# Designing a minibinder against a DinB family protein

The target was a DinB family protein from Alicyclobacillaceae, and the sequence used may represent a single domain of it.

Target sequence: MTKVAPFADAWLRHRLITSDILDGLTDDHALEFKPWDGAMSLRELVVHMLVAADMFTSTVQNGSFSRPNPDALPKPTTLAELRAATHDFTNRTKDQLASISDETYDKMIDTTQVFGQPLPAHALLGIMKDHEIHHKGQLFVYGRMLGMEKMPPIVRRTI

The binding site combined helices and loops. The target's helices contributed a histidine cluster (His48, His131, His134 and His135), the nonpolar Met55, Phe56 and Ile127, and the acidic Glu44 and Asp130. Its loops supplied Met40, Phe65, Arg67 and the stretch from Thr112 to Pro120, which includes Phe115 and Leu119.

Starting design, a 64-residue minibinder: MDVEDMSPEAREIFFEMPEDAQLMMQLVLDYLDSQPPLSDEEVIAILRRAKEGAKKDFPYLFER

Here is the predicted structure of the unmutated complex.
């Protein structure tokens, strides 16, 4: 069992809750919902979560900062498209995490350009998970404000 | 490192970042607490580089 395997399992449990929230939405207008002027829309929030996690895992996999490509960002216009993007990014990130060897997990990566300091891969992954959890918490609030009656649990025991 | 423990210059740079970048940098600084202590100058340099990098790579975060 690799050093990353327990982390990948824990991260995925949080991501699947995001997917569960999206599965509970029923109106494409939800994509544009903002809780206040200047907030990310629901679409922007979810896409940001997907892209951020992909950046972290690609950076670790490549051993160097992997800059997000703005032209390749998902641009969903329906709930079905947003769910599909979430599914595709989750599978990609899951596969990337599974590829991280114990040697890579302990490597220093030059993230000076984005975080001002080189960091070991395991610290980047820790930041990735906390960032995921933070925004998942925000997404719960979006779902409640949109009138979802049955929210998924905030923790998931199963994949 | 708590934000309250930062020098005034470091605090100014930190709070000039959007909230998402503040979260990520607080988590970076929390990791660095397990390492040899940083000087005020080192923290300032880290925050400046991170702010410039975030502005270049995630400009949409600065539009909020």

The binder's helix 2 ran from the histidines to the Phe115 loop, while helix 3 met that loop and the region around target Arg67. Each candidate was made from the current lead, the best design so far, and compared with it. All structures and changes in binding were computed, and none was confirmed by experiment.

## Candidate 1: M24S

M24S was predicted to be deleterious. Binder Met24, in helix 2, had packed against target Phe56, Phe115, Ile127 and His131, whereas serine reached only Phe115. Binder Tyr31 also lost its contact with target Ala123. A short polar side chain probably left this largely hydrophobic pocket underfilled, and the starting design remained the lead.

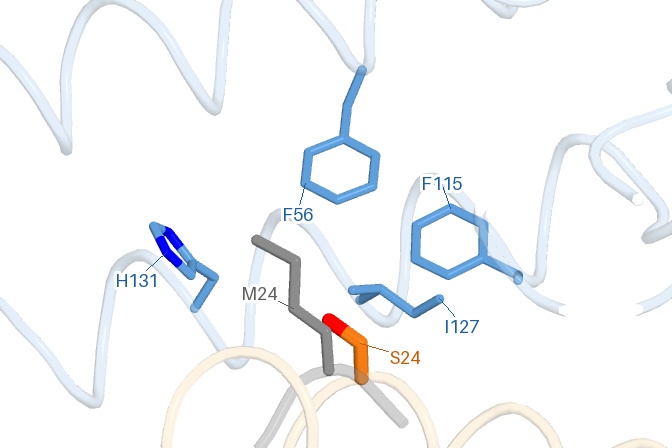
M24S with target Phe56, Phe115, Ile127 and His131; in the close-ups, old side chains are gray, new ones orange and target residues blue. In every panel, a dashed line is a polar contact in that particular model; a bond that most other predictions lack is treated as absent in the text.

## Candidate 2: I44V/E52D/A54W

The calculation rated I44V/E52D/A54W as about neutral. All three positions lay in helix 3, and none had steadily touched the target. Only the new Trp54 did so, packing on target Val114 and hydrogen bonding to its backbone. Elsewhere, binder Phe58 left target Met55, and binder Tyr60 lost its hydrogen bond to target His48. Gains and losses may have cancelled, and the mutations were not kept.

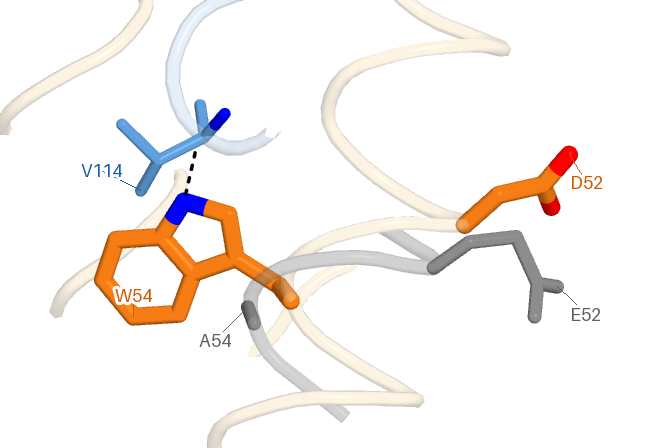
A54W and E52D, shown with target Val114.

## Candidate 3: M24L/K51F/D57F

M24L/K51F/D57F was predicted to be beneficial. Leu24 retained methionine's contacts with target Phe56, Phe115 and His131, though not Ile127. In helix 3, position 51 made no steady contact as either residue. Phe57 gave up the salt bridge from Asp57 to target Arg67, but still packed on Phe65 and Arg67, reached Gln113, and formed a backbone hydrogen bond to Arg67.

An aromatic ring can lie against both another ring and the flat face of arginine, which may have repaid the lost charge pair. The individual contributions were not separated, and all three mutations passed into the new lead.

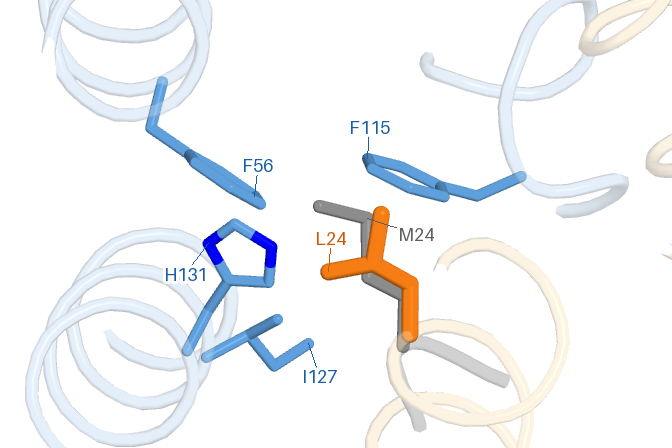
M24L, shown with target Phe56, Phe115, Ile127 and His131.

## Candidate 4: A50Y/Y60S

The pair A50Y/Y60S was computed to be unfavorable. In helix 3, Tyr50 packed on target Phe115 as alanine had, gaining no partner for its extra bulk. In helix 4, Ser60 lost the tyrosine's packing and hydrogen bond with target His48. Binder Asp20 also lost its hydrogen bonds to target His48 and His131. This disturbance at the histidines may have outweighed new packing by neighboring residues on target Thr112 and Val114. The lead was unchanged.

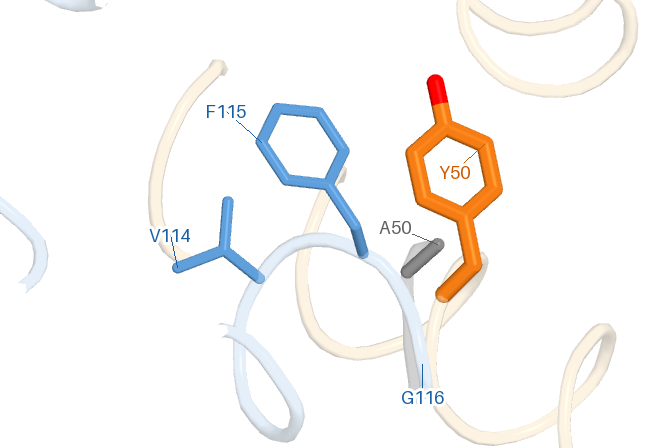
A50Y, shown with target Val114, Phe115 and Gly116.

## Candidate 5: L27G

L27G was favored by the calculation. Binder Leu27, in helix 2, had packed on target Ile127 and Asp130, while glycine only grazed Ile127. However, binder Leu24 now reached Ile127, and binder Phe57 and Phe58 packed on target Val114. Some contacts disappeared, including the hydrogen bond from binder Tyr60 to target His48.

Glycine usually destabilizes a helix, so the result suggested that removing bulk here let the surrounding residues settle better against the target. This candidate became the current lead.

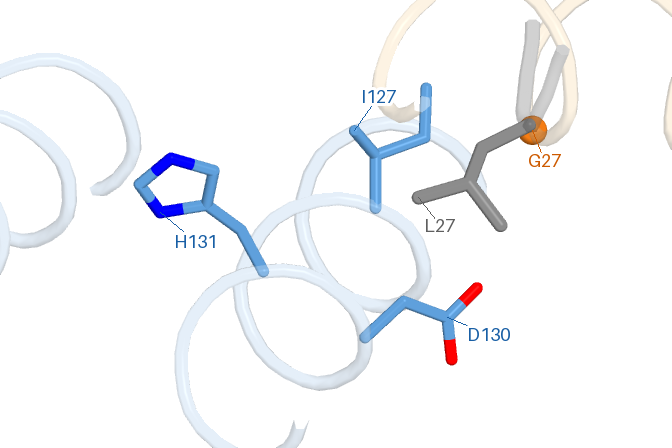
L27G, shown with target Ile127, Asp130 and His131.

## Candidate 6: L23H/K56D

For L23H/K56D, the predicted effect was deleterious. In helix 2, His23 kept leucine's packing on target His131 and His134, and added packing and a hydrogen bond to the backbone of Asp130. In helix 3, Asp56 kept lysine's backbone hydrogen bond to target Arg67 and added a salt bridge. These apparent gains did not explain the outcome, although the cost of stripping water from polar groups may have contributed. Neither mutation was retained.

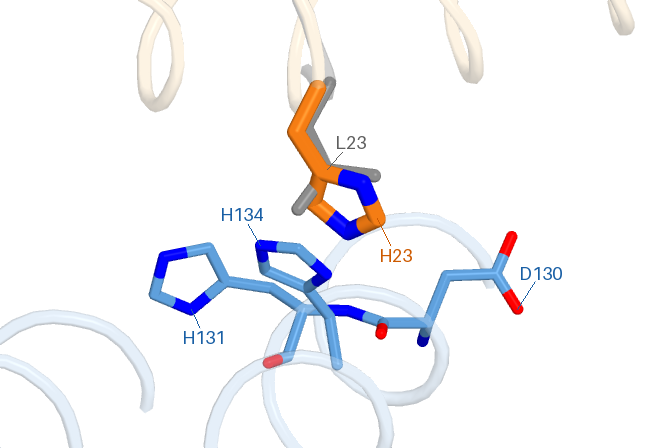
L23H, shown with target Asp130, His131 and His134.

## Candidate 7: D20L/L23N/R49H

D20L/L23N/R49H was strongly disfavored by the calculation and was discarded. In the lead, binder Asp20 in helix 2 hydrogen bonded to target His48, His131 and His135, with Leu23 packed alongside. Binder Arg49, in helix 3, hydrogen bonded to the backbone of target Gly116. The variant could not be placed reliably on the target, so its contacts were unknown. Leucine's side chain cannot form aspartate's hydrogen bonds, but any of the three mutations could have contributed.

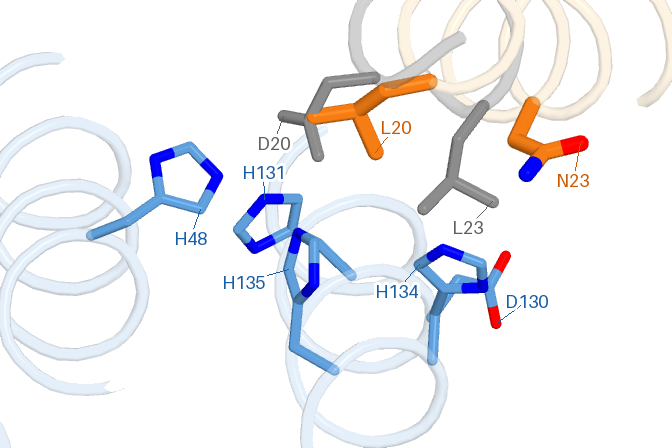
D20L and L23N, shown with target His48, Asp130, His131, His134 and His135.

## Candidate 8: L23N/R49N

L23N/R49N was computed to be highly unfavorable. Asn23 only brushed target His134, where leucine had packed on both His131 and His134. Asn49 lay loosely near target Thr112, Gln113 and Gly116, without arginine's backbone hydrogen bond. Binder Asp20 was untouched this time, which suggested that at least one of Leu23 and Arg49 mattered in its own right. Both stayed in the lead.

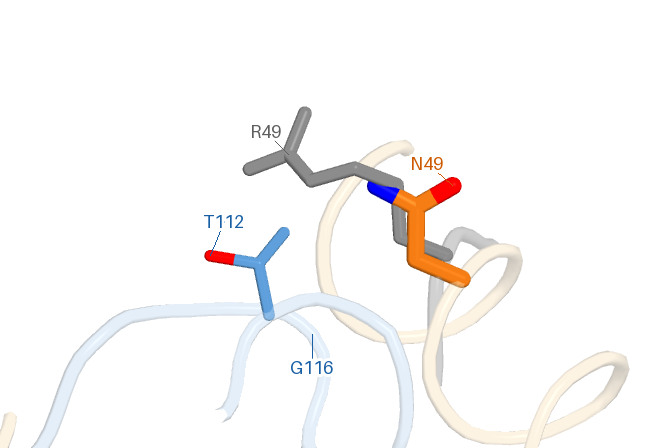
R49N, shown with target Thr112 and Gly116.

## Candidate 9: P36E/E52D

The calculation predicted P36E/E52D to be beneficial. Neither loop position 36 nor position 52 in helix 3 touched the target steadily, before or after mutation. Along helix 2, however, binder Val28 gained packing on target Ile127, Tyr31 on His122 and Leu32 on Leu119, while binder Phe57 lost target Val114. The effect was presumably indirect, perhaps a change in how the helices sat together. Both mutations were carried forward in the new lead.

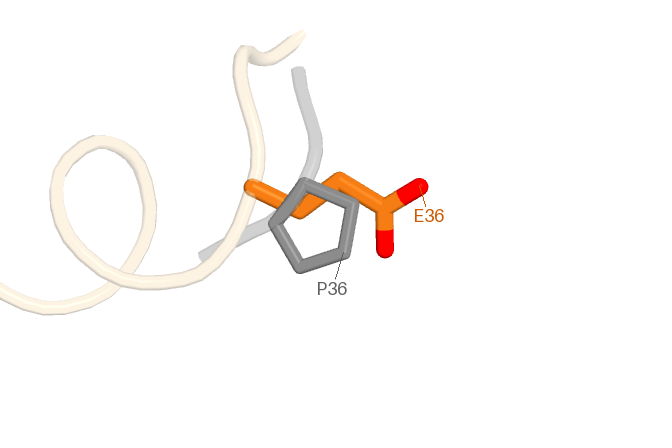
P36E, with no target residue near enough to be drawn.

## Candidate 10: G27L

The reversion G27L was predicted to be strongly deleterious. The restored leucine found no steady contact, and the binder shifted on the target. Binder Leu24 and Val28 both lost target Ile127, and binder Phe58 lost target Met55. Together with candidate 5, this supported the inference that a bulky residue at position 27 hindered the close approach of helix 2. Gly27 was kept.

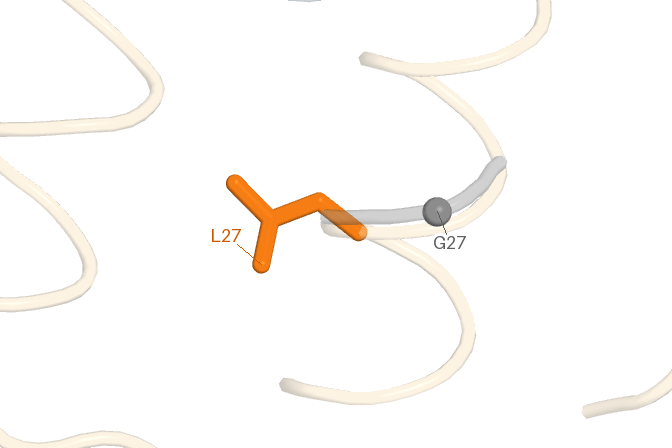
G27L, with the old binder laid onto the new pose and no target residue near enough to be drawn.

## Candidate 11: V28K/L32I/I46E

V28K/L32I/I46E proved highly unfavorable in the calculation and was set aside. In helix 2 of the lead, Val28 packed on target Phe115, Leu119 and Ile127, and Leu32 on Gln117 and Leu119. Binder Ile46, in helix 3, covered target Gly116 and Gln117. No trustworthy arrangement of the new complex emerged. Placing charged side chains where nonpolar ones had packed was a plausible cause, although the mutations were not tested separately.

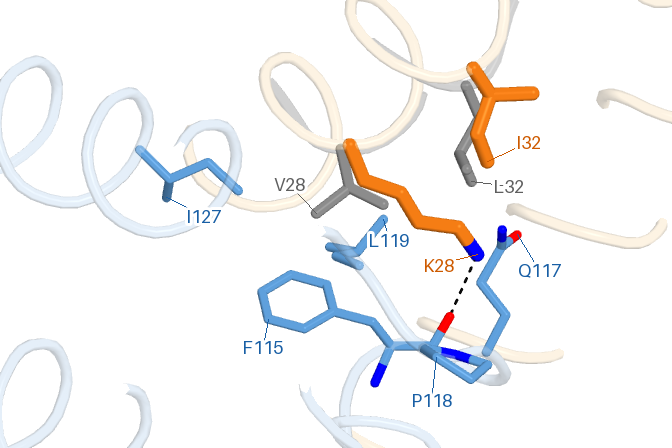
V28K and L32I, shown with target Phe115, Gln117, Pro118, Leu119 and Ile127.

## Candidate 12: L23I

L23I was predicted to be essentially neutral. Isoleucine kept leucine's packing on target His134 but not on His131. This helix 2 position apparently tolerated a change of shape when size and nonpolar character were preserved. With no clear advantage to the change, the lead kept Leu23.

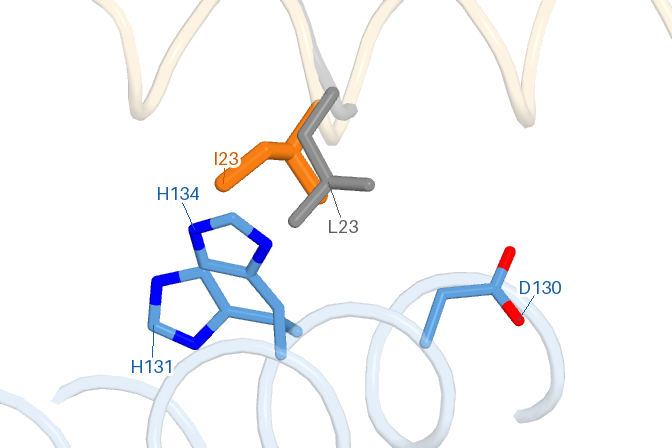
L23I, shown with target Asp130, His131 and His134.

## Candidate 13: V28M

The calculation disfavored V28M. Methionine still packed on target Phe115 and Leu119 but lost valine's contact with Ile127. Since both residues are hydrophobic, the difference probably lay in shape, with compact valine fitting this part of helix 2 better than a long, flexible chain. Val28 was retained.

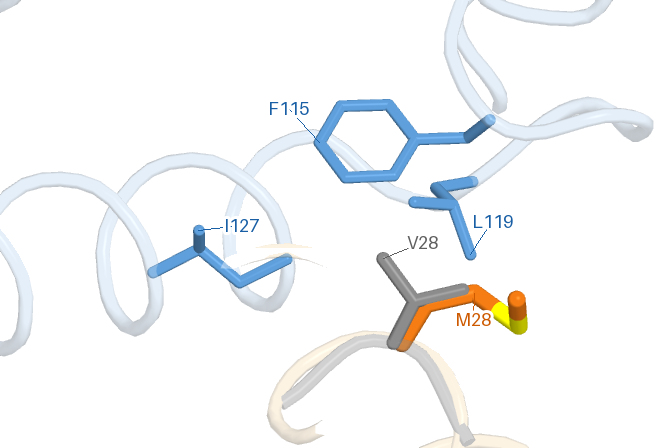
V28M, shown with target Phe115, Leu119 and Ile127.

## Candidate 14: D20I

D20I was computed to be unfavorable. Isoleucine packed on target His131, His134 and His135, but the aspartate's hydrogen bonds to His48, His131 and His135 were gone. Binder Leu23 also lost target His131, and binder Leu24 lost target Phe56. This single mutation suggested that the histidines were better served by a hydrogen bond acceptor than by nonpolar packing. Asp20 stayed.

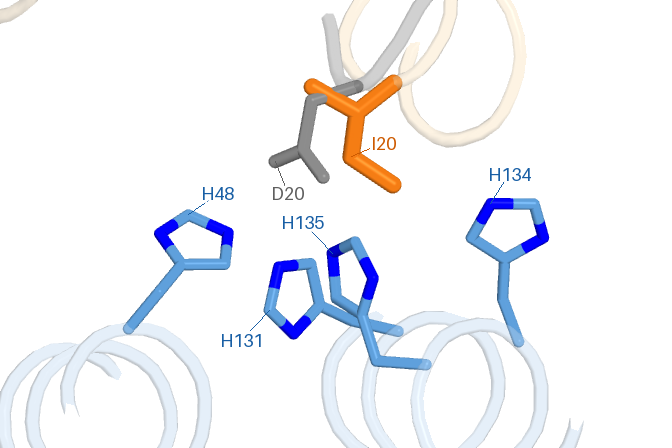
D20I, shown with target His48, His131, His134 and His135.

## Candidate 15: L24A/F57D/L61Q

A large deleterious effect was predicted for L24A/F57D/L61Q. Ala24 touched only target Phe115, as serine had in candidate 1. Asp57 recovered the salt bridge to target Arg67 but gave up phenylalanine's packing on Phe65, Arg67 and Gln113. In helix 4, Gln61 lost leucine's faint contact with target His48. The binder moved and shed further contacts, so the salt bridge apparently could not make up for the lost packing. The lead stood.

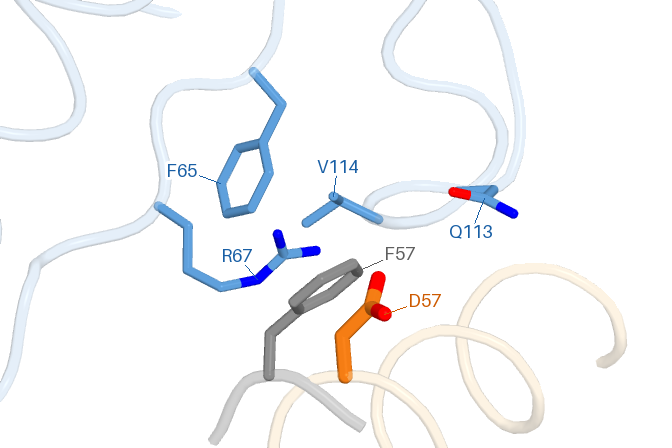
F57D, shown with target Phe65, Arg67, Gln113 and Val114.

## Candidate 16: I46L/A50G/L61F

I46L/A50G/L61F was heavily disfavored by the calculation. In helix 3, Leu46 and Gly50 only skimmed the target loop, where Ile46 had packed on Gly116 and Gln117 and Ala50 on Phe115. Binder Arg49 also lost its hydrogen bond to target Gly116. Phe61 packed more fully on target His48 than leucine had, and binder Glu19 gained a hydrogen bond to target Gln138. The looser hold on the loop probably outweighed these additions, and the candidate was dropped.

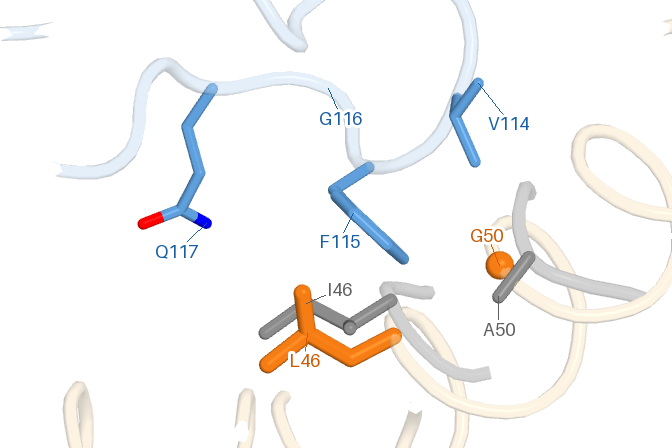
I46L and A50G, shown with target Val114, Phe115, Gly116 and Gln117.

## Candidate 17: L24M/A45K/P59G

The combination L24M/A45K/P59G was predicted to be deleterious and was not adopted. Met24 packed on the same target residues as leucine, while position 45 in helix 3 and position 59 in helix 4 had no steady target contact before or after. The contacts therefore offered no explanation. Replacing rigid proline with glycine may have loosened the binder, but that remained conjecture.

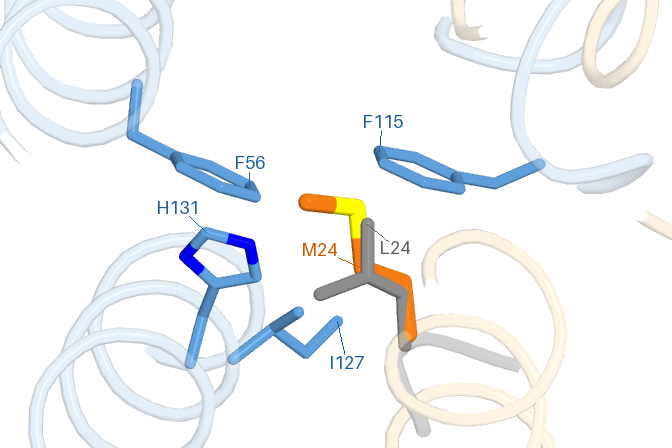
L24M, shown with target Phe56, Phe115, Ile127 and His131.

## Candidate 18: L61F/R64K

L61F/R64K was computed to be unfavorable. Phe61 again packed on target His48, which leucine had barely reached. At the binder's C terminus, Arg64 had formed a salt bridge with target Glu44, packed on Met40 and hydrogen bonded to the backbone of Gly38. Lysine kept only a glancing contact with Glu44. Charge alone seemed unable to replace arginine's broad guanidinium group, although Phe61 may have shared responsibility. The lead was unchanged.

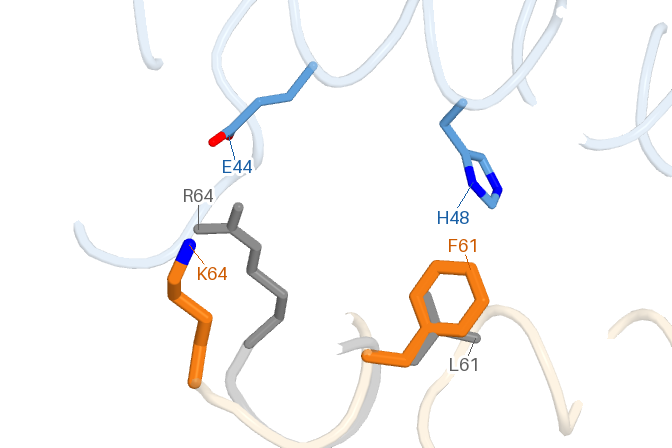
R64K and L61F with target Glu44 and His48, the old binder laid onto the new pose.

## What the target wants from a binder

Candidate 9 was the best design overall, carrying M24L, L27G, P36E, K51F, E52D and D57F. It was predicted to bind far better than the starting design, with a confidently modelled interface.

Final design: MDVEDMSPEAREIFFEMPEDAQLLMQGVLDYLDSQEPLSDEEVIAILRRAFDGAKKFFPYLFER

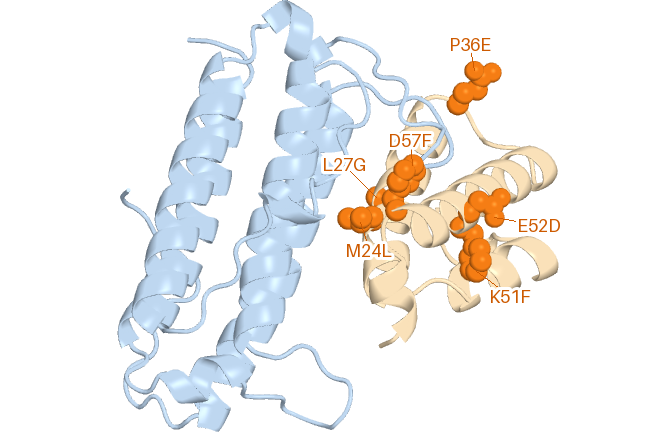
The final complex, with the target pale blue, the binder pale orange and the side chains that differ from the start as orange spheres.

On helix 2, the predictions favored a polar anchor followed by a close-fitting nonpolar face. Binder Asp20 hydrogen bonded to the target's histidines, and leucine or isoleucine suited position 23 beside them. Position 24 called for a sizeable hydrophobic residue against target Phe56, Phe115 and Ile127, position 27 for glycine rather than leucine, and position 28 for compact valine. Binder Met25, Tyr31 and Leu32 extended this face along the target loop.

Beyond helix 2, the favored designs held that loop with binder Ile46, Ala50 and the hydrogen bond from Arg49. They placed aromatic Phe57 and Phe58 around target Phe65, and Arg64 against target Glu44. Most of these preferences came from combined mutations and were correspondingly less certain.

The predictions argued against a nonpolar residue at binder position 20, a small one at 24, bulk at 27, and charges within the nonpolar face. They also gave little reason to trade well-fitted packing for an extra salt bridge.